Interviewer: What is the target, and where does the binder sit?

Designer: It is gas vesicle protein C from Microcystis. The binder, a nanobody, is modelled against a loop near the target's N-terminus and neighbouring helices. All structures and binding effects here are computed, and would need confirming by experiment.

Interviewer: The target sequence is: MPNEFVPSDAELQHHINQLEAKAAAHQAEANKYSEMAKGASDQERKALIEKAKQEYRDAQNCRSQANDLRKLLKQRQDQQRQKFSEATKEVMKAREEVNRQKNDGTKERLKSEKDHQVQSILKDKKEREEAARQKTLEEQRQKQMQEVARNAASLSQQPMTQLPSNQRTQG

The starting nanobody, numbered sequentially rather than by an antibody scheme, is: QVQLQESGGGLVQAGGSLRLSCAASGSTNSIFAMGWYRQAPGKQRELVAVIRSSGTKYADSVKGRFTISRDNAKNTVYLQMDSLRPEDTAVYYCNARVFLNVGLSYWGQGTQVTVSS

Predicted starting complex, target first:
């Protein structure tokens, strides 16, 4: 079950996208104030420059937060890949132990070249199936990430009743 | 940093209602979940309700009687408590969970709810 104490990968990606949108909005405001300052009187220019500076700081704050969340998301994805790889190794070790025990139980019949060939073929097939499964899971994960990004882009274009910038969960 | 301010607690007769509020301030964009916990004297703090983008969740003991909701514009979460019972008497704490430092949460100071028979 999803851990109630942590955000989902989808929630993280959505929040990153919202922060980038806020950063872009603040950057646009900073640029606007900077252009206005070029044509302003000396007394107006100072105030406009301070507004531009504040908007720039707000943009950089949003970017810094988005970057921190990207690091967190990458760490979680790396840890999940590590756990999956370790679980796969344990399954492969267990299957190899079962096969070895079968071979030990038939060592008096070890001269059967046909039986030896069958075991080799089954091992090769199992390895190919496991590699294909891992490849498929990775492709599905990448497609899921792309769909989340598309949904986040669509949501940021019309953010009215969609996910808020601050989300709530229970611990 | 997130700061949480609860309000709306008090004394009420059994069968009555109260509405708790929790206003979040500070780095509120960092919050992915908000909720309510309660702690009666001599007992462990227990979950009451939580709200996040994926929906709401309630403790079995309060389902159908309590409703959690949020006002995103005000960064405020509410707990509407109806059909109150003496066993609902507790200090109610607001909780917020944040995107960064996974597992980290912020707590309010708590608000006392006392339900007299």
């Amino acid at each position: 079950m999803p851990n109630e104490f942590v955000p989902s990968d989808a929630e993280l990606q959505h929040h990153i996208n919202q922060l980038e949108a806020k950063a872009a909005a603040h950057q646009a405001e900073a640029n606007k104030y900077s252009e206005m300052a070029k044509g302003a009187s000396d007394q107006e220019r100072k105030a406009l420059i301070e507004k531009a500076k504040q908007e720039y700081r707000d943009a950089q704050n949003c970017r810094s937060q988005a970057n921190d969340l990207r690091k967190l998301l990458k760490q979680r994805q790396d840890q999940q890949r590590q756990k999956f790889s370790e679980a796969t190794k344990e399954v492969m070790k267990a299957r190899e132990e079962v096969n070895r025990q079968k071979n030990d139980g038939t060592k008096e019949r070890l001269k059967s070249e046909k039986d030896h060939q069958v075991q080799s073929i089954l091992k090769d097939k199992k390895e190919r199936e496991e590699a294909a499964r891992q490849k498929t899971l990775e492709e599905q994960r990448q497609k899921q990430m792309q769909e989340v990004a598309r949904n986040a882009a669509s949501l940021s274009q019309q953010p009215m009743t969609q996910l808020p910038s601050n989300q709530r969960t229970q611990g | 940093q997130v700061q949480l301010q609860e309000s709306g607690g008090g004394l009420v007769q059994a069968g009555g209602s109260l509405r708790l509020s929790c206003a979040a301030s500070g780095s509120t964009n960092s919050i992915f979940a908000m909720g309510w916990y309660r702690q009666a004297p001599g007992k462990q703090r227990e979950l009451v309700a939580v709200i996040r983008s994926s929906g709401t969740k309630y403790a079995d003991s309060v389902k159908g009687r309590f409703t959690i909701s949020r006002d995103n514009a005000k960064n405020t979460v509410y707990l509407q408590m109806d059909s109150l019972r003496p066993e609902d008497t507790a200090v109610y704490y607001c909780n917020a969970r944040v995107f960064l430092n996974v597992g980290l949460s912020y707590w309010g100071q708590g608000t006392q709810v006392t339900v007299s028979s």

Would I regret ordering serine 30 to leucine, lysine 57 to arginine and serine 105 to alanine in the binder?

Designer: No, predicted binding improves greatly, making this the running best. Ser30 only grazes target His15, whereas Leu30 packs against target Gln65 and Leu69. Arg57 keeps the salt bridge to target Glu4, and position 105 makes no lasting contact. The pose shifts, and binder Asn29 gains target Leu19 and Gln65. Extra nonpolar packing plausibly helps, though the edits share the credit.

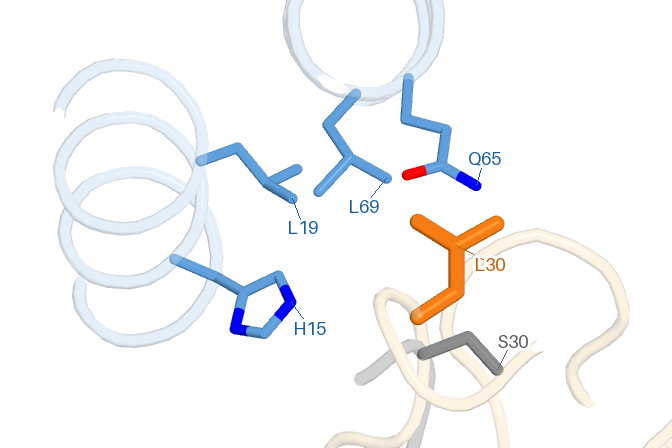
Serine 30 to leucine, old side chain gray and new orange, with target His15, Leu19, Gln65 and Leu69 in blue. Each close-up shows one of several predicted models, with close polar atoms joined by dashes; some don't hold up in repeat predictions, and the text doesn't count them.

Interviewer: Does phenylalanine 32 to leucine, with arginine 57 to phenylalanine, gain or lose affinity?

Designer: It is predicted to lose heavily, with no reliable pose. The mutant gives up an aromatic ring lying against target Phe5, Val6 and Pro7, and the charge paired with target Glu4. Either loss could matter.

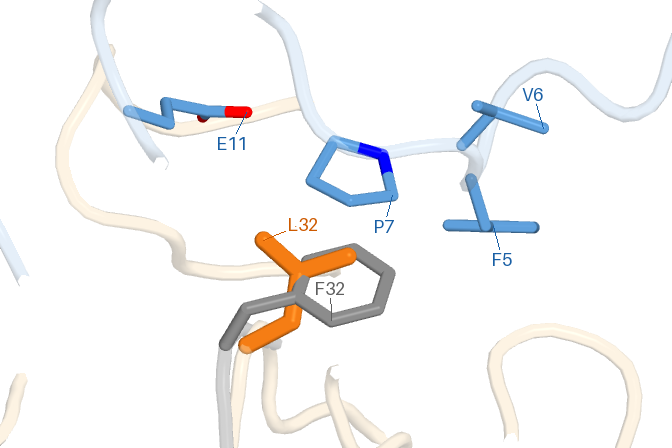
Phenylalanine 32 to leucine, with target Phe5, Val6 and Pro7.

Interviewer: Asparagine 29 to isoleucine, isoleucine 31 to leucine and phenylalanine 99 to leucine: worth it?

Designer: Probably not; predicted binding falls sharply, and placement is uncertain. Isoleucine cannot reproduce Asn29's side-chain hydrogen bonds to target Lys22 and Gln65. Leucine may underfill Phe99's space among target Pro7, Leu12, His15 and Leu69. Ile31 has little contact to lose.

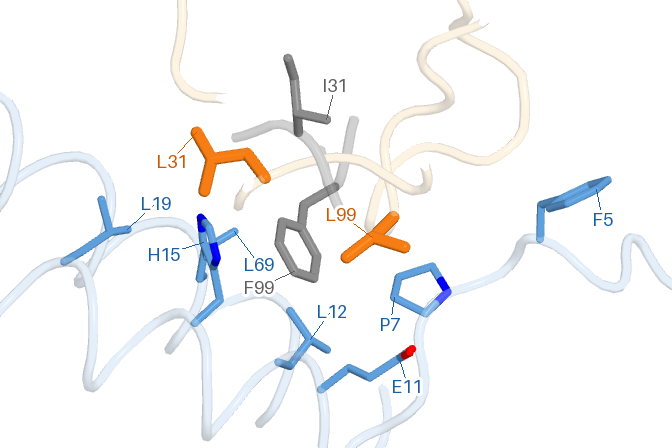
Phenylalanine 99 to leucine and isoleucine 31 to leucine, with target Pro7, Leu12, His15 and Leu69.

Interviewer: Would I regret leucine 30 to threonine with arginine 52 to histidine?

Designer: Probably; computed binding is far worse, without a dependable pose. Arg52 hydrogen-bonds to the target backbone at Glu4 and Val6 and forms a salt bridge with target Glu11. Histidine is shorter and mostly neutral, while threonine offers less nonpolar surface than Leu30.

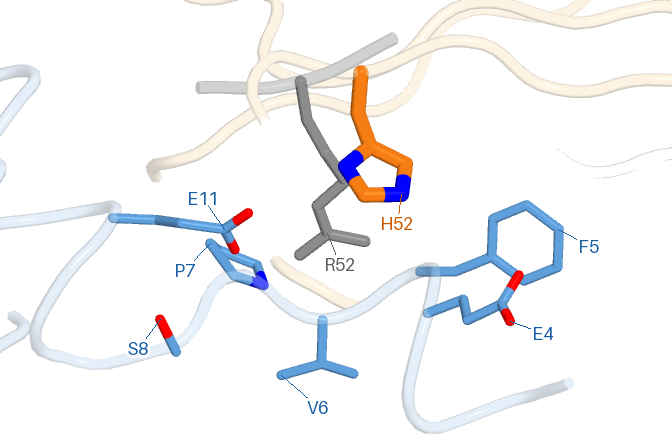
Arginine 52 to histidine, with target Glu4, Val6 and Glu11.

Interviewer: Does phenylalanine 32 to isoleucine alone raise or lower affinity?

Designer: It lowers predicted affinity greatly. No trustworthy pose emerges, but since isoleucine is also hydrophobic, I infer that the target's Phe5 to Pro7 stretch needs the ring's size or flat shape.

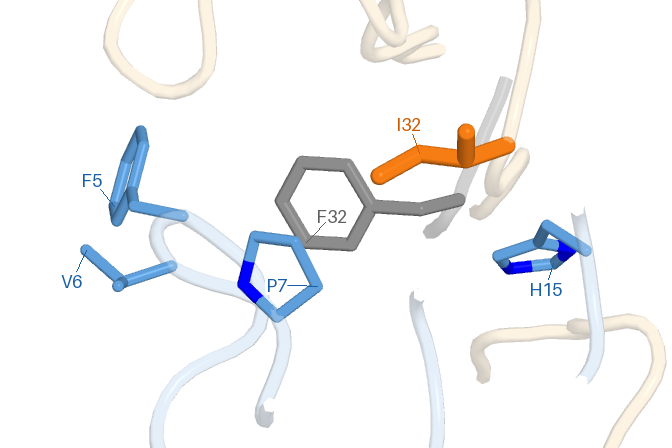
Phenylalanine 32 to isoleucine, with target Phe5, Val6 and Pro7.

Interviewer: Are leucine 30 to asparagine, serine 54 to alanine and arginine 57 to tryptophan worthwhile?

Designer: Probably not; binding is expected to fall. Asn30 loses leucine's packing on the target helix, Ala54 loses serine's hydrogen bonds to target Glu11, and Trp57 rests against target Glu4 without a salt bridge. The shifted pose adds contacts elsewhere, apparently without compensating.

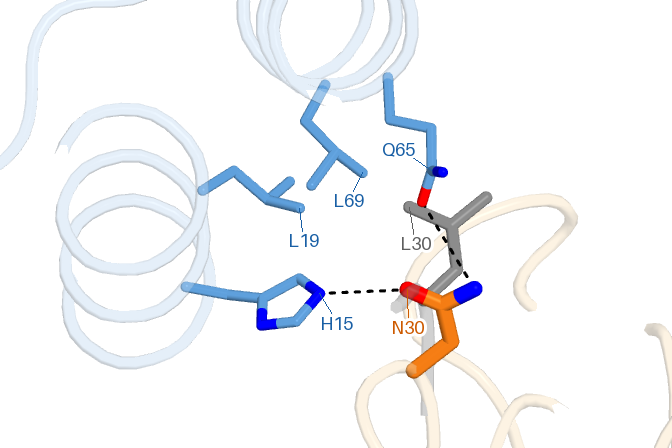
Leucine 30 to asparagine, with target His15, Gln65 and Leu69.

Interviewer: Is arginine 52 to tyrosine an order I'd regret?

Designer: Probably; modelled binding weakens. Tyrosine merely brushes target Glu11, replacing neither the salt bridge nor the backbone hydrogen bonds, and binder Phe32 slips off target Val6. Bulk seems no substitute for arginine's charged tip.

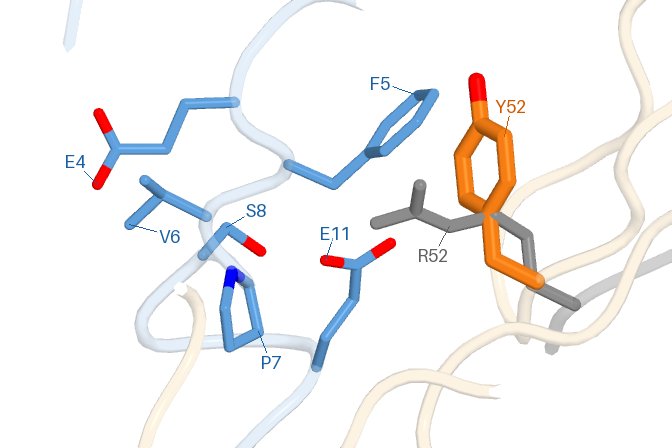
Arginine 52 to tyrosine, with target Glu4, Val6 and Glu11.

Interviewer: Which way does affinity go with asparagine 29 to glycine, arginine 57 to lysine and phenylalanine 99 to leucine?

Designer: Steeply down in the prediction, with the pose unresolved. Lysine keeps the charge, but glycine removes Asn29's hydrogen-bonding amide and leucine removes Phe99's ring. Their separate costs are unknown.

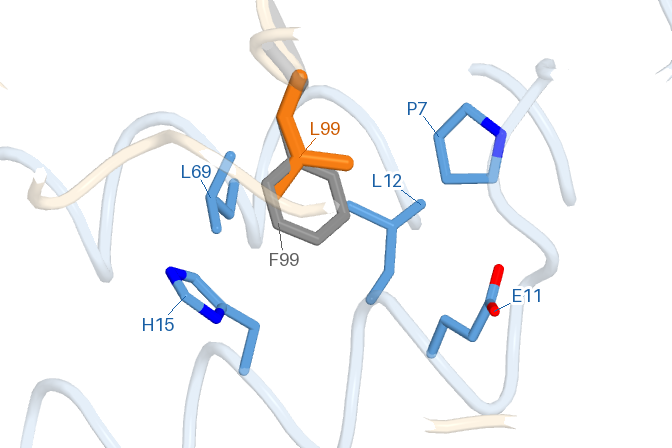
Phenylalanine 99 to leucine, with target Pro7, Leu12, His15 and Leu69.

Interviewer: I'm considering arginine 52 to asparagine. Worth it?

Designer: Probably not; weaker binding is predicted. Asn52 hydrogen-bonds to target Glu11 in a shifted pose, but the salt bridge and backbone bonds disappear, suggesting that charge and reach matter.

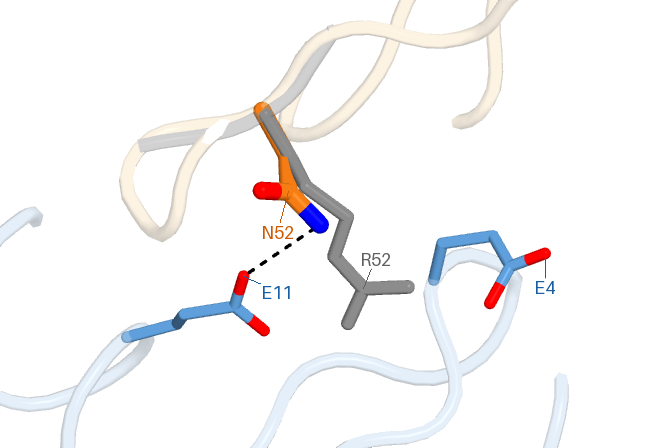
Arginine 52 to asparagine, with target Glu4 and Glu11.

Interviewer: Would I regret reverting leucine 30 to serine and arginine 57 to lysine?

Designer: Probably; computed binding worsens, and the pose is different. Lys57 still pairs with target Glu4, while Ser30 has no steady partner. That points toward lost leucine packing, without isolating it.

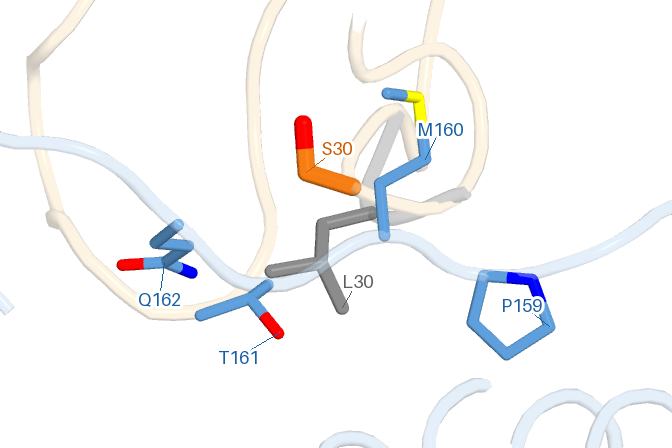
Leucine 30 to serine, with target Pro159, Met160, Thr161 and Gln162.

Interviewer: Does serine 53 to lysine gain or lose affinity?

Designer: It loses predicted affinity. Serine hardly meets the target, whereas lysine packs against target His14 and hydrogen-bonds to Gln18. But the pose shifts, costing hydrogen bonds from binder Arg52 to target Glu4 and binder Ser54 to target Glu11. The new contacts seem to displace better ones.

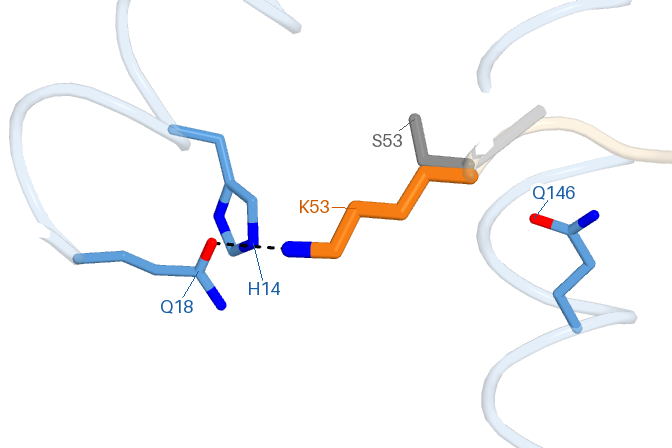
Serine 53 to lysine, with target His14 and Gln18.

Interviewer: Alanine 33 to isoleucine with glycine 103 to glutamine: worth it?

Designer: Probably, yes. A binding gain is predicted, and this becomes the running best. In a different pose, Ile33 reaches target Phe5, where alanine has no stable contact. Position 103 stays unengaged. Covering the target's ring may explain the gain, though neither edit appears alone.

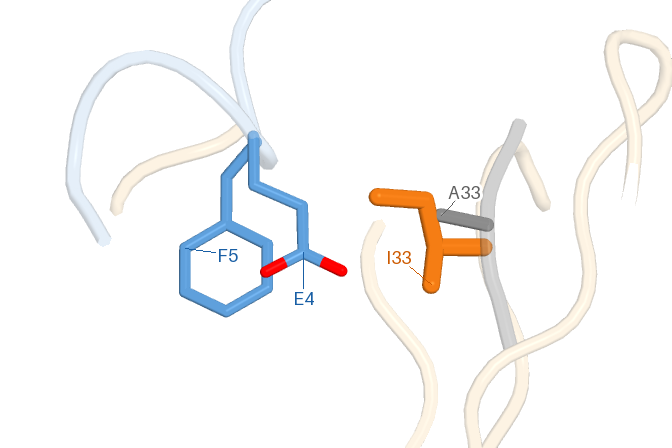
Alanine 33 to isoleucine, with target Glu4 and Phe5.

Interviewer: Would I regret phenylalanine 99 to lysine plus valine 102 to tryptophan?

Designer: Probably; expected binding drops greatly, leaving no credible pose. Lysine brings a charge to Phe99's largely nonpolar surroundings, and tryptophan may crowd target Pro7, where Val102 sits.

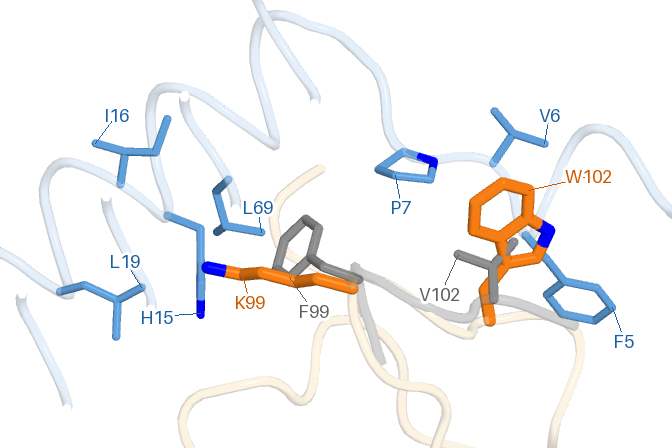
Valine 102 to tryptophan and phenylalanine 99 to lysine, with target Phe5, Pro7, His15 and Leu69.

Interviewer: Does affinity rise or fall with valine 98 to glutamate?

Designer: It is predicted to rise, so this edit joins the running best. Neither residue contacts the target steadily, so direct contacts don't explain it. The pose shifts, with binder Phe32 gaining packing and Ser54 a backbone hydrogen bond, both at target Glu11. The effect may be indirect.

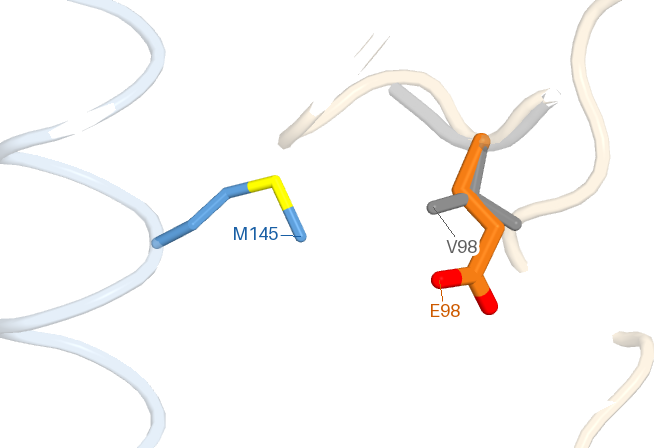
Valine 98 to glutamate, with target Met145.

Interviewer: Are serine 54 to asparagine, leucine 100 to valine and tyrosine 106 to phenylalanine worth trying?

Designer: Probably not; modelled binding declines. Asn54 keeps a hydrogen bond to target Glu11 but loses serine's other contacts there, and the shorter Val100 scarcely reaches target Leu69 and Leu72. Binder Arg52 also loses its bond to target Val6. Position 106 has no regular contact either way.

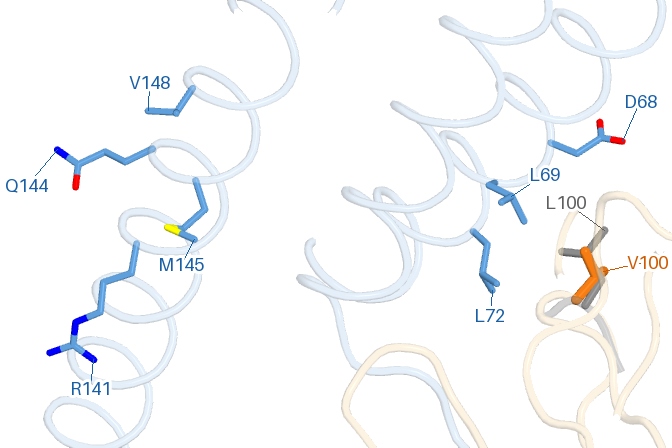
Leucine 100 to valine, with target Asp68, Leu69 and Leu72.

Interviewer: Would I regret ordering isoleucine 31 to threonine, serine 53 to glutamate and leucine 100 to phenylalanine?

Designer: Probably; predicted binding is much worse, with no clear pose. Glu53 might repel target Glu11, and Phe100 might fit poorly where leucine meets target Leu69 and Leu72. Ile31 only skims target His15, though its edit could contribute.

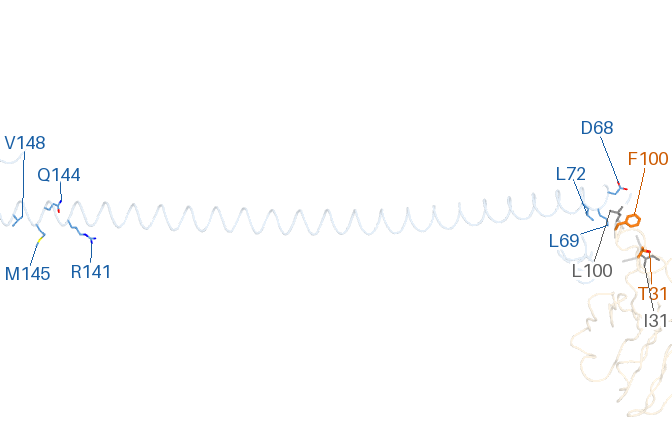
Leucine 100 to phenylalanine and isoleucine 31 to threonine, with target Asp68, Leu69 and Leu72.

Interviewer: Is leucine 30 to glutamate a gain or a loss in affinity?

Designer: A large predicted loss. Glu30 trades packing against target Gln65 and Leu69 for contact with His15 and a salt bridge to Lys22. As the pose shifts, binder Asn29 loses target His15, Leu19 and Lys22. The salt bridge apparently cannot repay that disruption.

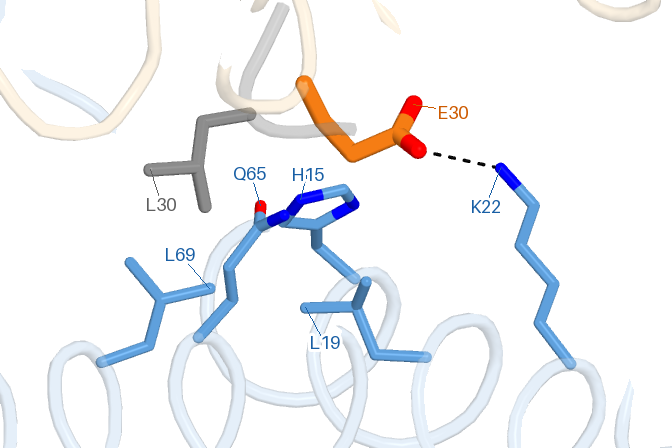
Leucine 30 to glutamate, with target His15, Lys22, Gln65 and Leu69.

Interviewer: Which design is best overall?

Designer: The one carrying Leu30, Ile33, Arg57, Glu98, Gln103 and Ala105. Its predicted binding is far better than the start's, with moderate confidence in the interface. Its sequence is: QVQLQESGGGLVQAGGSLRLSCAASGSTNLIFIMGWYRQAPGKQRELVAVIRSSGTRYADSVKGRFTISRDNAKNTVYLQMDSLRPEDTAVYYCNAREFLNVQLAYWGQGTQVTVSS

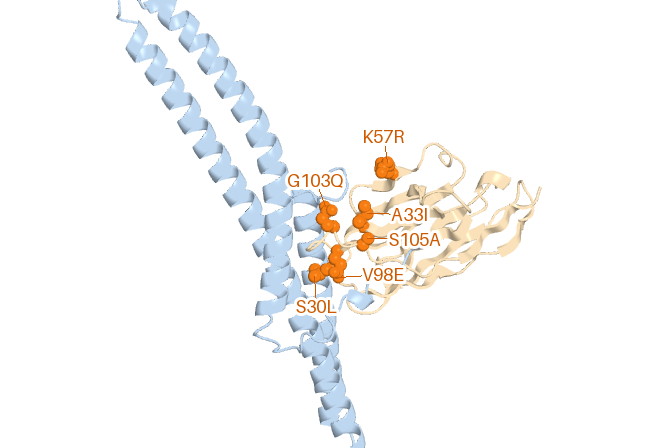
The final complex, target pale blue and binder pale orange, with side chains that differ from the start as orange spheres.

Interviewer: What does this target want from a binder?

Designer: The predictions favor nonpolar cover for the target's Phe5 to Pro7 loop, from binder Phe32, Ile33 and Val102, and packing around target Leu69, from binder Leu30, Phe99 and Leu100. They favor long, positive side chains at binder positions 52 and 57 and a small hydroxyl at 54, facing target Glu4 and Glu11, plus binder Asn29's amide toward target Lys22 and Gln65. Single edits support Leu30, Phe32, Arg52 and the noncontacting Glu98; the rest lean on contacts and combined edits.

They disfavor swapping the binder's ring at 32 for a smaller branched chain, replacing Arg52, or adding glutamate at 30 or lysine at 53, where new contacts come at the expense of a neighbour's hydrogen bonds.